Side-chain edits to a minibinder against a Buhlduvirus SprT-like protein

The starting design was a helical minibinder of 90 residues, modelled with its first and third helices against the SprT-like domain-containing protein of Buhlduvirus.

Target sequence: MKSKGSIDTYNTIYPIDFIVASNSIKLVDLQKLLQYFDKTELDDSILKGDATTTACFNKKTKKYCILVKCNITKDKSTSLSLLVDVAAHEAIHVCCDTYQYIESDIPVKYTLQEPFAYLCGYVTKCIFNTMCKK

Starting binder sequence: HSYESSAAAYYRANLQHLKVLARRDIRYAKKIGDDEAVKLTKESIKNFQDVIDSIDDLSDDEITEKAMKVANPFKPLHVYMIEVIREAKQ

Here is the predicted structure of the unmutated complex.
């Protein structure tokens, strides 16, 4: 039996849409999501590597969107260490894209380090959660 | 500092960050003489602080709901202008 996959939206408190698509999501369902994005590079390139992070404007919601497409999942051949590595890697992209969008500095001052650090931990958990849904 | 993985820790830190962004918006609004934007942005700061002040008395779901409720209507002025410009180019 094939796994269904998932497209999950996560709240960050920032004025962005944060969306994670799991490994086994069908391309047609992903394309239905992407039809409102203005970034034309969301075709085959989104399926390369262990995961991709894409930031674009969503024409339907009128909001900046950050999409993580996972191309690995939890299974017998894939170590949890690799899943954590990939999730943390993409999480940095999401957090940097978020801070760039709101024009906030990334932890160069003590007062901003904790919000960014907590965002990174939260985003990592979100990506890992959807990644493990197959 | 130690890391705490909880909704309370996350939203306390990130609502404080939203207050910093809101104070930046107030400085800009004052510069351009937009008294209504100053008033509304001060209300956002108060709303962010009210959630922070109550956070230890709330469940994780309640924290998330209250934090998002006060954060959703707040959009930093710079972000709003970027989105208007991008929509006009579409």
């Amino acid at each position: 039996m094939k796994s269904k996959g998932s497209i999950d939206t996560y709240n960050t408190i920032y004025p962005i849409d944060f969306i994670v698509a799991s490994n086994s999501i069908k391309l047609v369902d992903l394309q239905k999501l992407l039809q409102y994005f203005d970034k034309t590079e969301l075709d085959d390139s989104i399926l390369k590597g262990d995961a991709t992070t894409t930031a674009c404007f969503n024409k339907k919601t009128k909001k900046y969107c950050i999409l993580v497409k996972c191309n690995i999942t939890k299974d017998k051949s894939t170590s949890l260490s690799l899943l954590v590595d990939v999730a943390a890697h993409e999480a940095i992209h999401v957090c940097c894209d978020t801070y760039q969008y709101i024009e906030s500095d990334i932890p160069v001052k003590y007062t901003l380090q904790e919000p960014f650090a907590y965002l990174c931990g939260y985003v990592t958990k979100c990506i890992f959660n959807t990644m493990c849904k197959k | 500092h130690s890391y705490e993985s909880s909704a309370a820790a996350y939203y306390r830190a990130n609502l404080q960050h939203l207050k910093v962004l809101a104070r930046r918006d107030i400085r800009y609004a004052k510069k351009i003489g937009d008294d209504e934007a100053v008033k509304l942005t001060k209300e956002s700061i108060k709303n962010f602080q009210d959630v922070i002040d109550s956070i230890d008395d709330l469940s994780d779901d309640e924290i998330t709901e209250k934090a998002m409720k006060v954060a959703n209507p707040f959009k930093p002025l710079h972000v709003y202008m970027i989105e208007v410009i991008r929509e006009a180019k579409q």

On the binder's first helix, Tyr10 lay against target Tyr118, Leu119 and Tyr122, while Asn14, His17 and Leu18 gathered around target Tyr14. Binder Arg24 hydrogen-bonded to the backbone of target Ile102 and Glu103. The third helix touched target Ile13 through Met68 and Ala71, and target Tyr101 to Glu103 through His78, Val79 and Glu83.

All structures and outcomes reported here are model predictions, plausible but untested by experiment. Each variant was made from, and compared with, the best design so far, termed the parent.

1. With R86K and E87A, the variant's predicted affinity for the target was maintained. Binder Arg86 had rested on target Tyr64, and Glu87 had formed a salt bridge with target Lys62. Neither replacement made a lasting contact, which suggested that those interactions contributed little. The parent was retained.

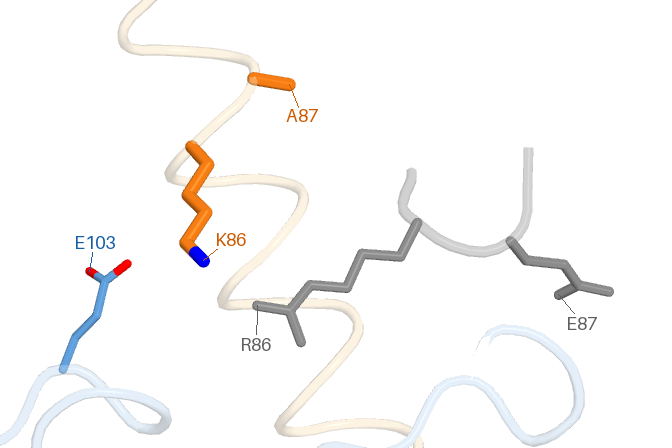
R86K and E87A near target Glu103, with the old binder laid onto the new pose; in the close-ups, old side chains are gray, new ones orange and target residues blue. In every panel, a dashed line is a polar contact in that particular model; only those that persist from model to model count as bonds in the text.

2. Introduced together, A13L and R86Y did not appreciably alter predicted binding. Binder Ala13 had touched only target Tyr118, whereas leucine also reached Glu114 and Pro115. Tyr86 lay on target Phe57 instead of Tyr64, and binder Val79 lost contact with target Ile102. The added bulk brought no net benefit, and neither edit was kept.

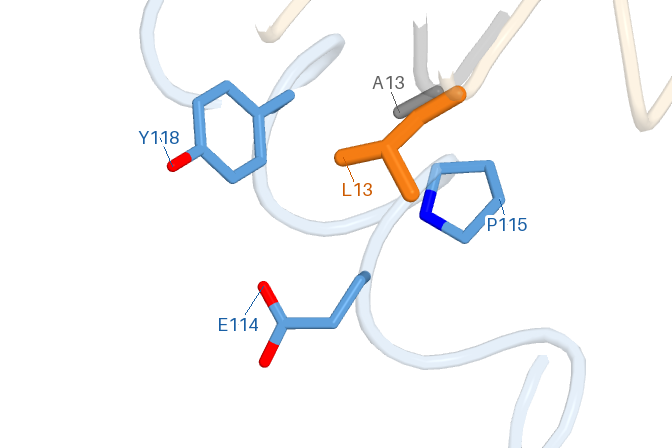
A13L beside target Glu114, Pro115 and Tyr118.

3. N14Q and T41S rendered the binder more potent in the model. Gln14 preserved the asparagine's hydrogen bond to target Tyr14, packed against Ile13 and added a hydrogen bond to the backbone of Pro115, although binder Ser5 and Tyr10 each lost a hydrogen bond. Position 41, on the second helix, made no stable target contact with either side chain. The longer reach of the glutamine amide was thus the likelier cause, but it was not tested alone. This variant became the parent.

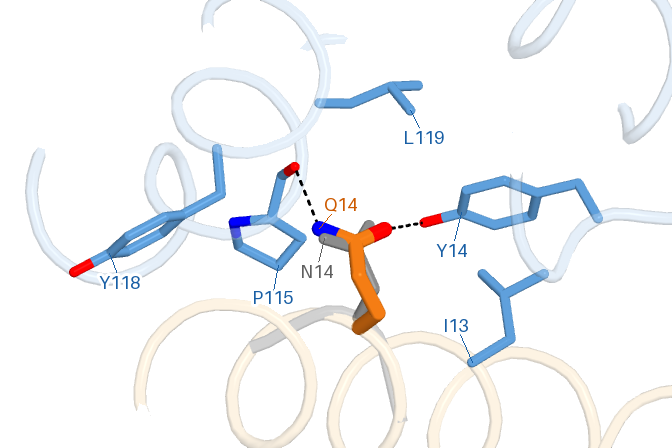
N14Q among target Ile13, Tyr14, Pro115, Tyr118 and Leu119.

4. Judged against the parent, R24A conferred diminished predicted binding. Arg24 had donated hydrogen bonds to the backbone of target Ile102 and Glu103, a role that suits a long guanidinium side chain and that alanine cannot fill. The variant could not be placed on the target with confidence, so the importance of those bonds remained an inference. The edit was discarded.

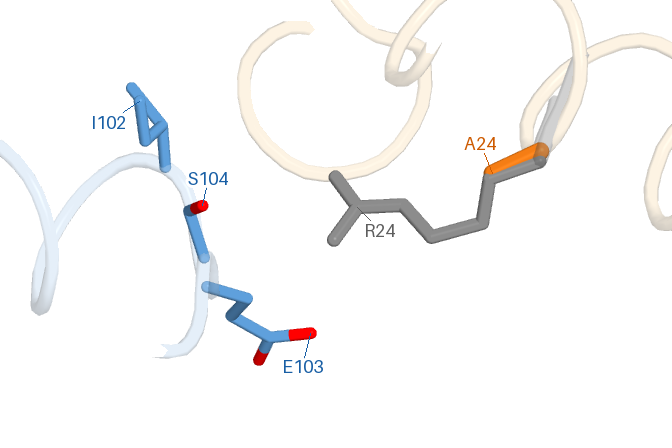
R24A opposite target Ile102, Glu103 and Ser104.

5. The computed affinity of the A13Q, A67S variant was essentially unchanged. Like leucine before it, Gln13 extended to target Glu114 and Pro115 while staying on Tyr118. Ser67 gave up the alanine's marginal contact with target Ile13. Elsewhere, binder His1 met target Tyr110 and Val79 met Ile102, but His78 lost its hold on Tyr101 and Ile102. The parent stood.

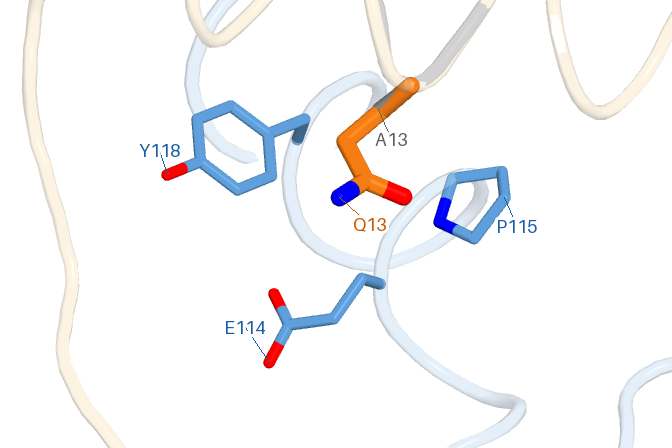
A13Q with target Glu114, Pro115 and Tyr118.

6. Placed in the parent, Y10F and R24M impaired predicted binding, and no reliable pose was obtained. Phenylalanine removed the hydroxyl from a ring that had lain on target Tyr118 and Tyr122. Methionine offered length at position 24 but no donors for the target backbone. Loss of the arginine could have sufficed, as with R24A, so the value of the hydroxyl was unresolved. Both edits were dropped.

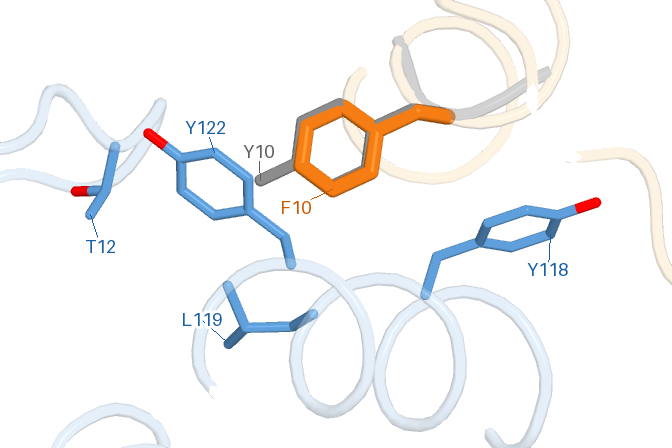
Y10F near target Thr12, Tyr118, Leu119 and Tyr122.

7. E4R and Q14I left the binder less potent, according to the model. Arg4 preserved the main-chain hydrogen bond to target Tyr118. Ile14 packed on target Ile13, Tyr14 and Pro115 but could form neither of the glutamine's hydrogen bonds, and binder Leu15, Leu18 and Met68 all parted from target Ile13. This was consistent with a preference for an amide at position 14, although E4R may have shared responsibility. Neither edit was adopted.

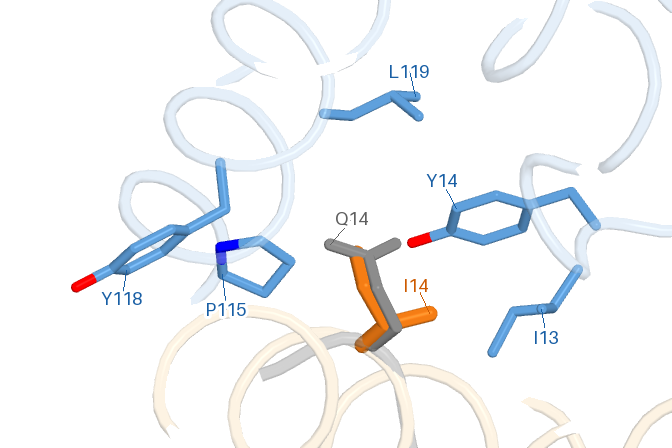
Q14I among target Ile13, Tyr14, Pro115, Tyr118 and Leu119.

8. Relative to the parent, H17Y and R86N gave weaker predicted binding. Binder His17 had hydrogen-bonded to target Tyr14, Tyr99 and Ser104; the larger tyrosine kept only the bond to Ser104 and no longer packed on Tyr14. Asn86 touched target Phe57 as the arginine had. The compact imidazole, able both to donate and to accept hydrogen bonds, probably fitted this polar site better, though the edits were not separated. The parent was kept.

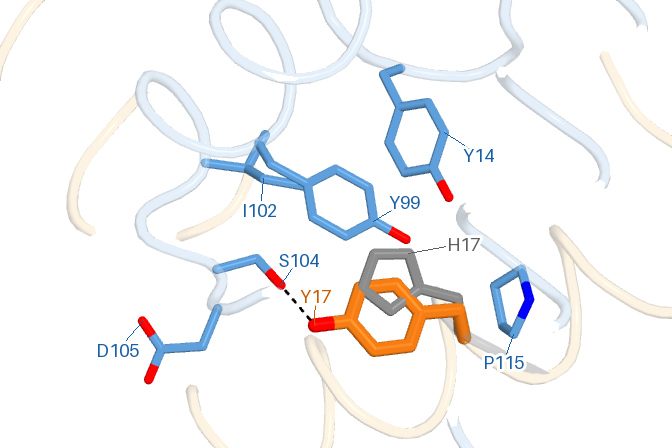
H17Y amid target Tyr14, Tyr99, Ile102, Ser104 and Pro115.

9. The V20I variant's expected affinity stayed level with that of the parent. Binder Val20 had made no persistent target contact, and the slightly longer isoleucine only grazed target Leu112. A new hydrogen bond between binder His1 and target Glu114 brought no evident advantage, and the edit was not carried forward.

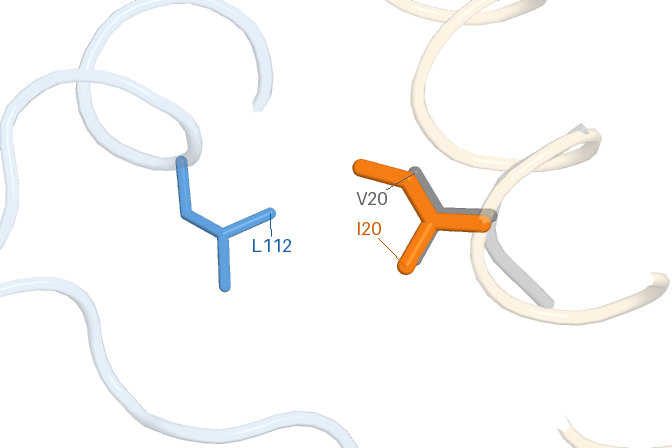
V20I near target Leu112.

10. Combined in the parent, Y3V and A71L severely impaired predicted binding. Binder Tyr3 had packed on target Tyr118, and Ala71 on target Ile13. Valine removed an aromatic contact, while leucine may have crowded a space suited to a methyl group. With the variant's pose uncertain, neither explanation could be confirmed, and both edits were rejected.

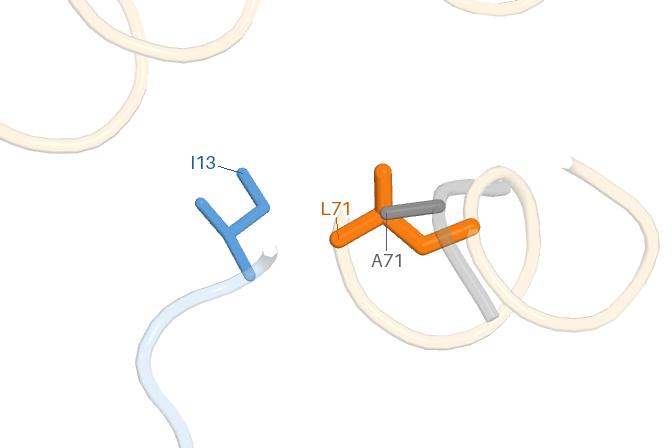
A71L beside target Ile13.

11. H78N made the binder more potent in the prediction. Asn78 retained the histidine's hydrogen bond to the backbone of target Tyr101 and its contact with Glu103. It no longer touched target Ile102, against which binder Val79 now packed. The smaller side chain may have let the third helix settle more comfortably, but so modest an exchange of contacts did not clearly explain the gain. The variant became the parent.

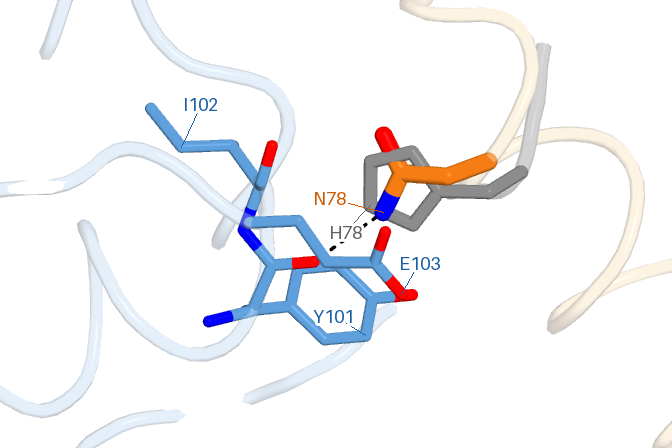
H78N alongside target Tyr101, Ile102 and Glu103.

12. Against this parent, A9G and N78Q conferred greatly improved predicted binding. Gly9 barely reached target Tyr118, on which the alanine had packed. Gln78 left target Tyr101 and Glu103 to lie on Pro15, and binder Val79 left Tyr101 and Ile102. Binder Lys75 now packed along target Ile13 and Tyr14 and hydrogen-bonded to the backbone of Thr12. The third helix had apparently shifted into a closer fit with this target loop, though the gain could not be assigned to either edit alone. Both were carried forward.

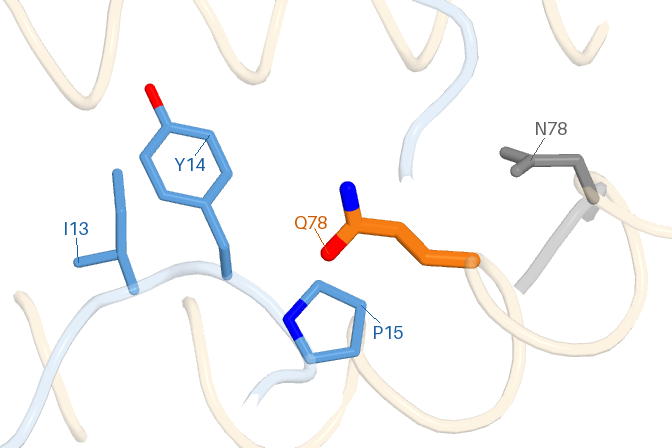
N78Q near target Ile13, Tyr14 and Pro15, with the old binder laid onto the new pose.

13. The S2T variant's modelled affinity matched the parent's. Serine and threonine alike only brushed target Tyr118, leaving the added methyl group little to bury. Binder His1 gained a contact with target Glu114 to no apparent effect, and the edit was set aside.

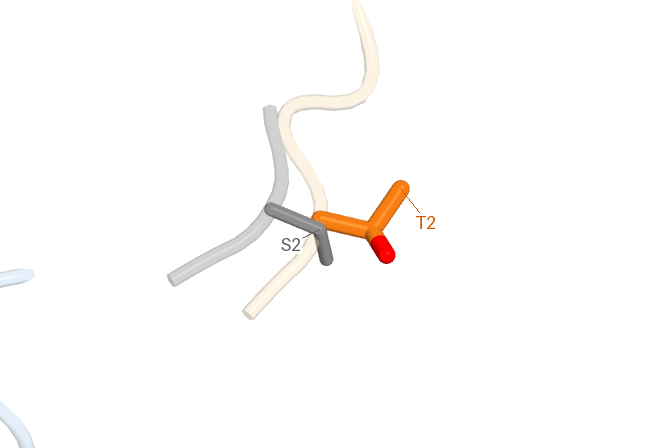
S2T, with no target residue close enough to be drawn.

14. Substituted into the parent, A13N did not shift predicted binding. Asn13 touched target Glu114 as well as Tyr118, the alanine's only partner. Together with the leucine and glutamine variants, this suggested a position that accepted larger side chains without rewarding them. Ala13 remained.

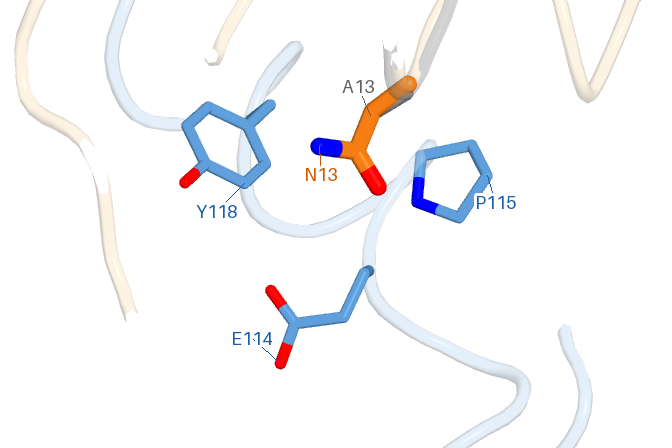
A13N beside target Glu114, Pro115 and Tyr118.

15. E4F rendered the binder far less potent in the model. The main-chain hydrogen bond from position 4 to target Tyr118 survived, but binder Lys75 lost its contacts with target Thr12, Ile13 and Tyr14. New packing by binder Gln14, Leu15 and Met68 evidently did not compensate. The loss at Lys75 may account for the decline, although the contacts did not reveal how so distant an edit caused it. Glu4 was retained.

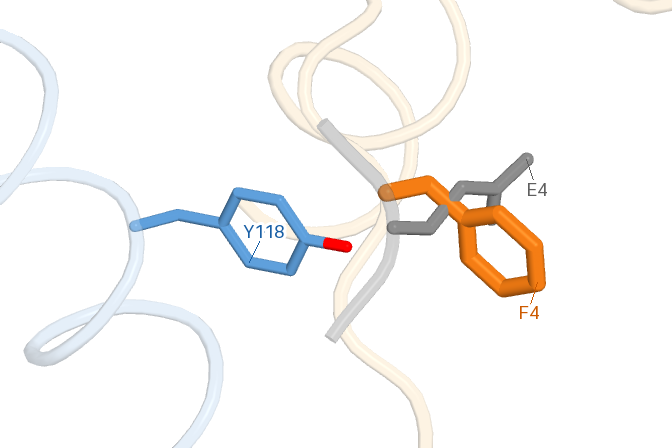
E4F next to target Tyr118.

16. Compared with the parent, E4D and A71I conferred much weaker predicted binding. Asp4 kept both the negative charge and the main-chain bond to target Tyr118. Ile71 still touched target Ile13, but binder Tyr11 no longer did. Crowding by the branched side chain would agree with the A71L variant, yet every variant altered at position 4 had also fared worse, so either edit could have been responsible. Neither was kept.

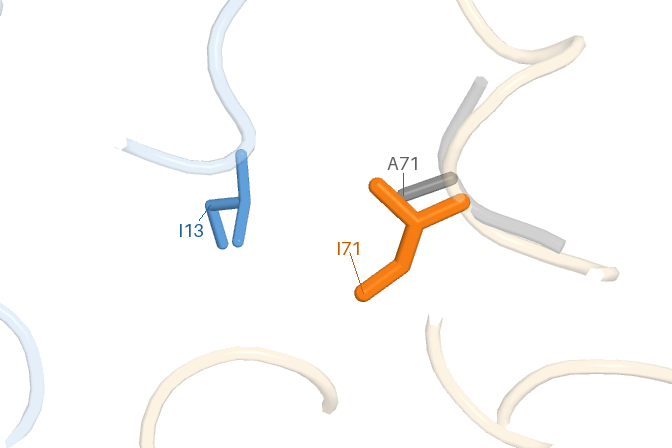
A71I against target Ile13.

17. With L77V and Q78L, predicted affinity was maintained. Binder position 77 had no regular target contact before or after, and Leu78 lay on target Pro15 as the glutamine had. In this pose, position 78 seemed to supply packing surface, with little need for an amide. The parent was left unchanged.

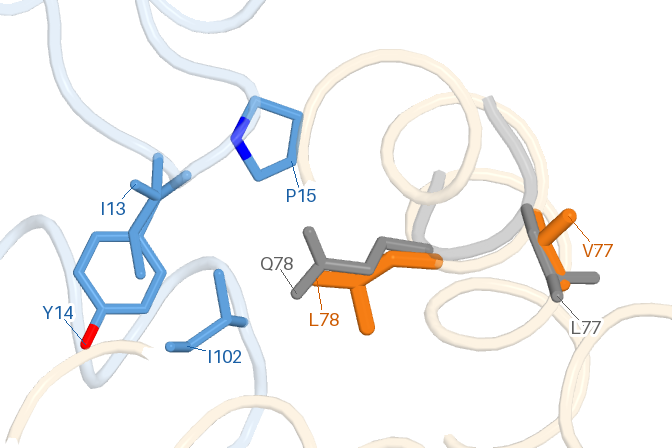
Q78L and L77V near target Ile13, Tyr14, Pro15 and Ile102.

The best design overall was variant 12, which differed from the start by A9G, N14Q, T41S and H78Q, the last reached by way of asparagine. It had a confidently modelled interface and was predicted to bind far better than the starting design.

Final binder sequence: HSYESSAAGYYRAQLQHLKVLARRDIRYAKKIGDDEAVKLSKESIKNFQDVIDSIDDLSDDEITEKAMKVANPFKPLQVYMIEVIREAKQ

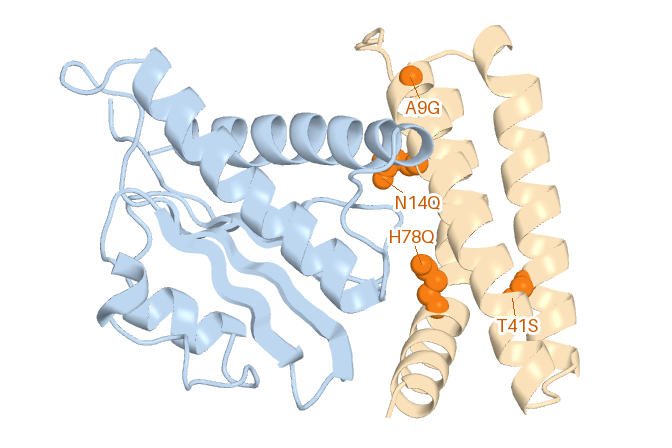
The final complex, with the target pale blue, the binder pale orange and the side chains that differ from the start as orange spheres.

Taken together, the predictions favored a binder that enclosed the target loop from Thr12 to Pro15 between two helices. On the first helix, they favored glutamine at position 14 and histidine at 17 for hydrogen bonds around target Tyr14, with Tyr11 and Leu18 packing on target Ile13, and arginine at 24 to bond to the backbone of target Ile102 and Glu103. Aromatic residues at binder positions 3 and 10 covered target Tyr118.

On the third helix, the favored arrangement had a small residue at position 71, Lys75 along the target loop, and glutamine or leucine at 78 on target Pro15. Binder Ile82 then packed on target Tyr101 and Ile102, while Arg86 and Lys89 formed salt bridges with target Glu103. The earlier tolerance of edits at position 86 therefore may not extend to this pose.

The predictions argued most directly against removing Arg24 or replacing Glu4 with phenylalanine. On the evidence of paired edits only, they also disfavored other replacements of Glu4, loss of Tyr3, isoleucine at 14, tyrosine at 17 and bulk at 71. Larger side chains at binder positions 2, 13 and 20 offered no predicted gain.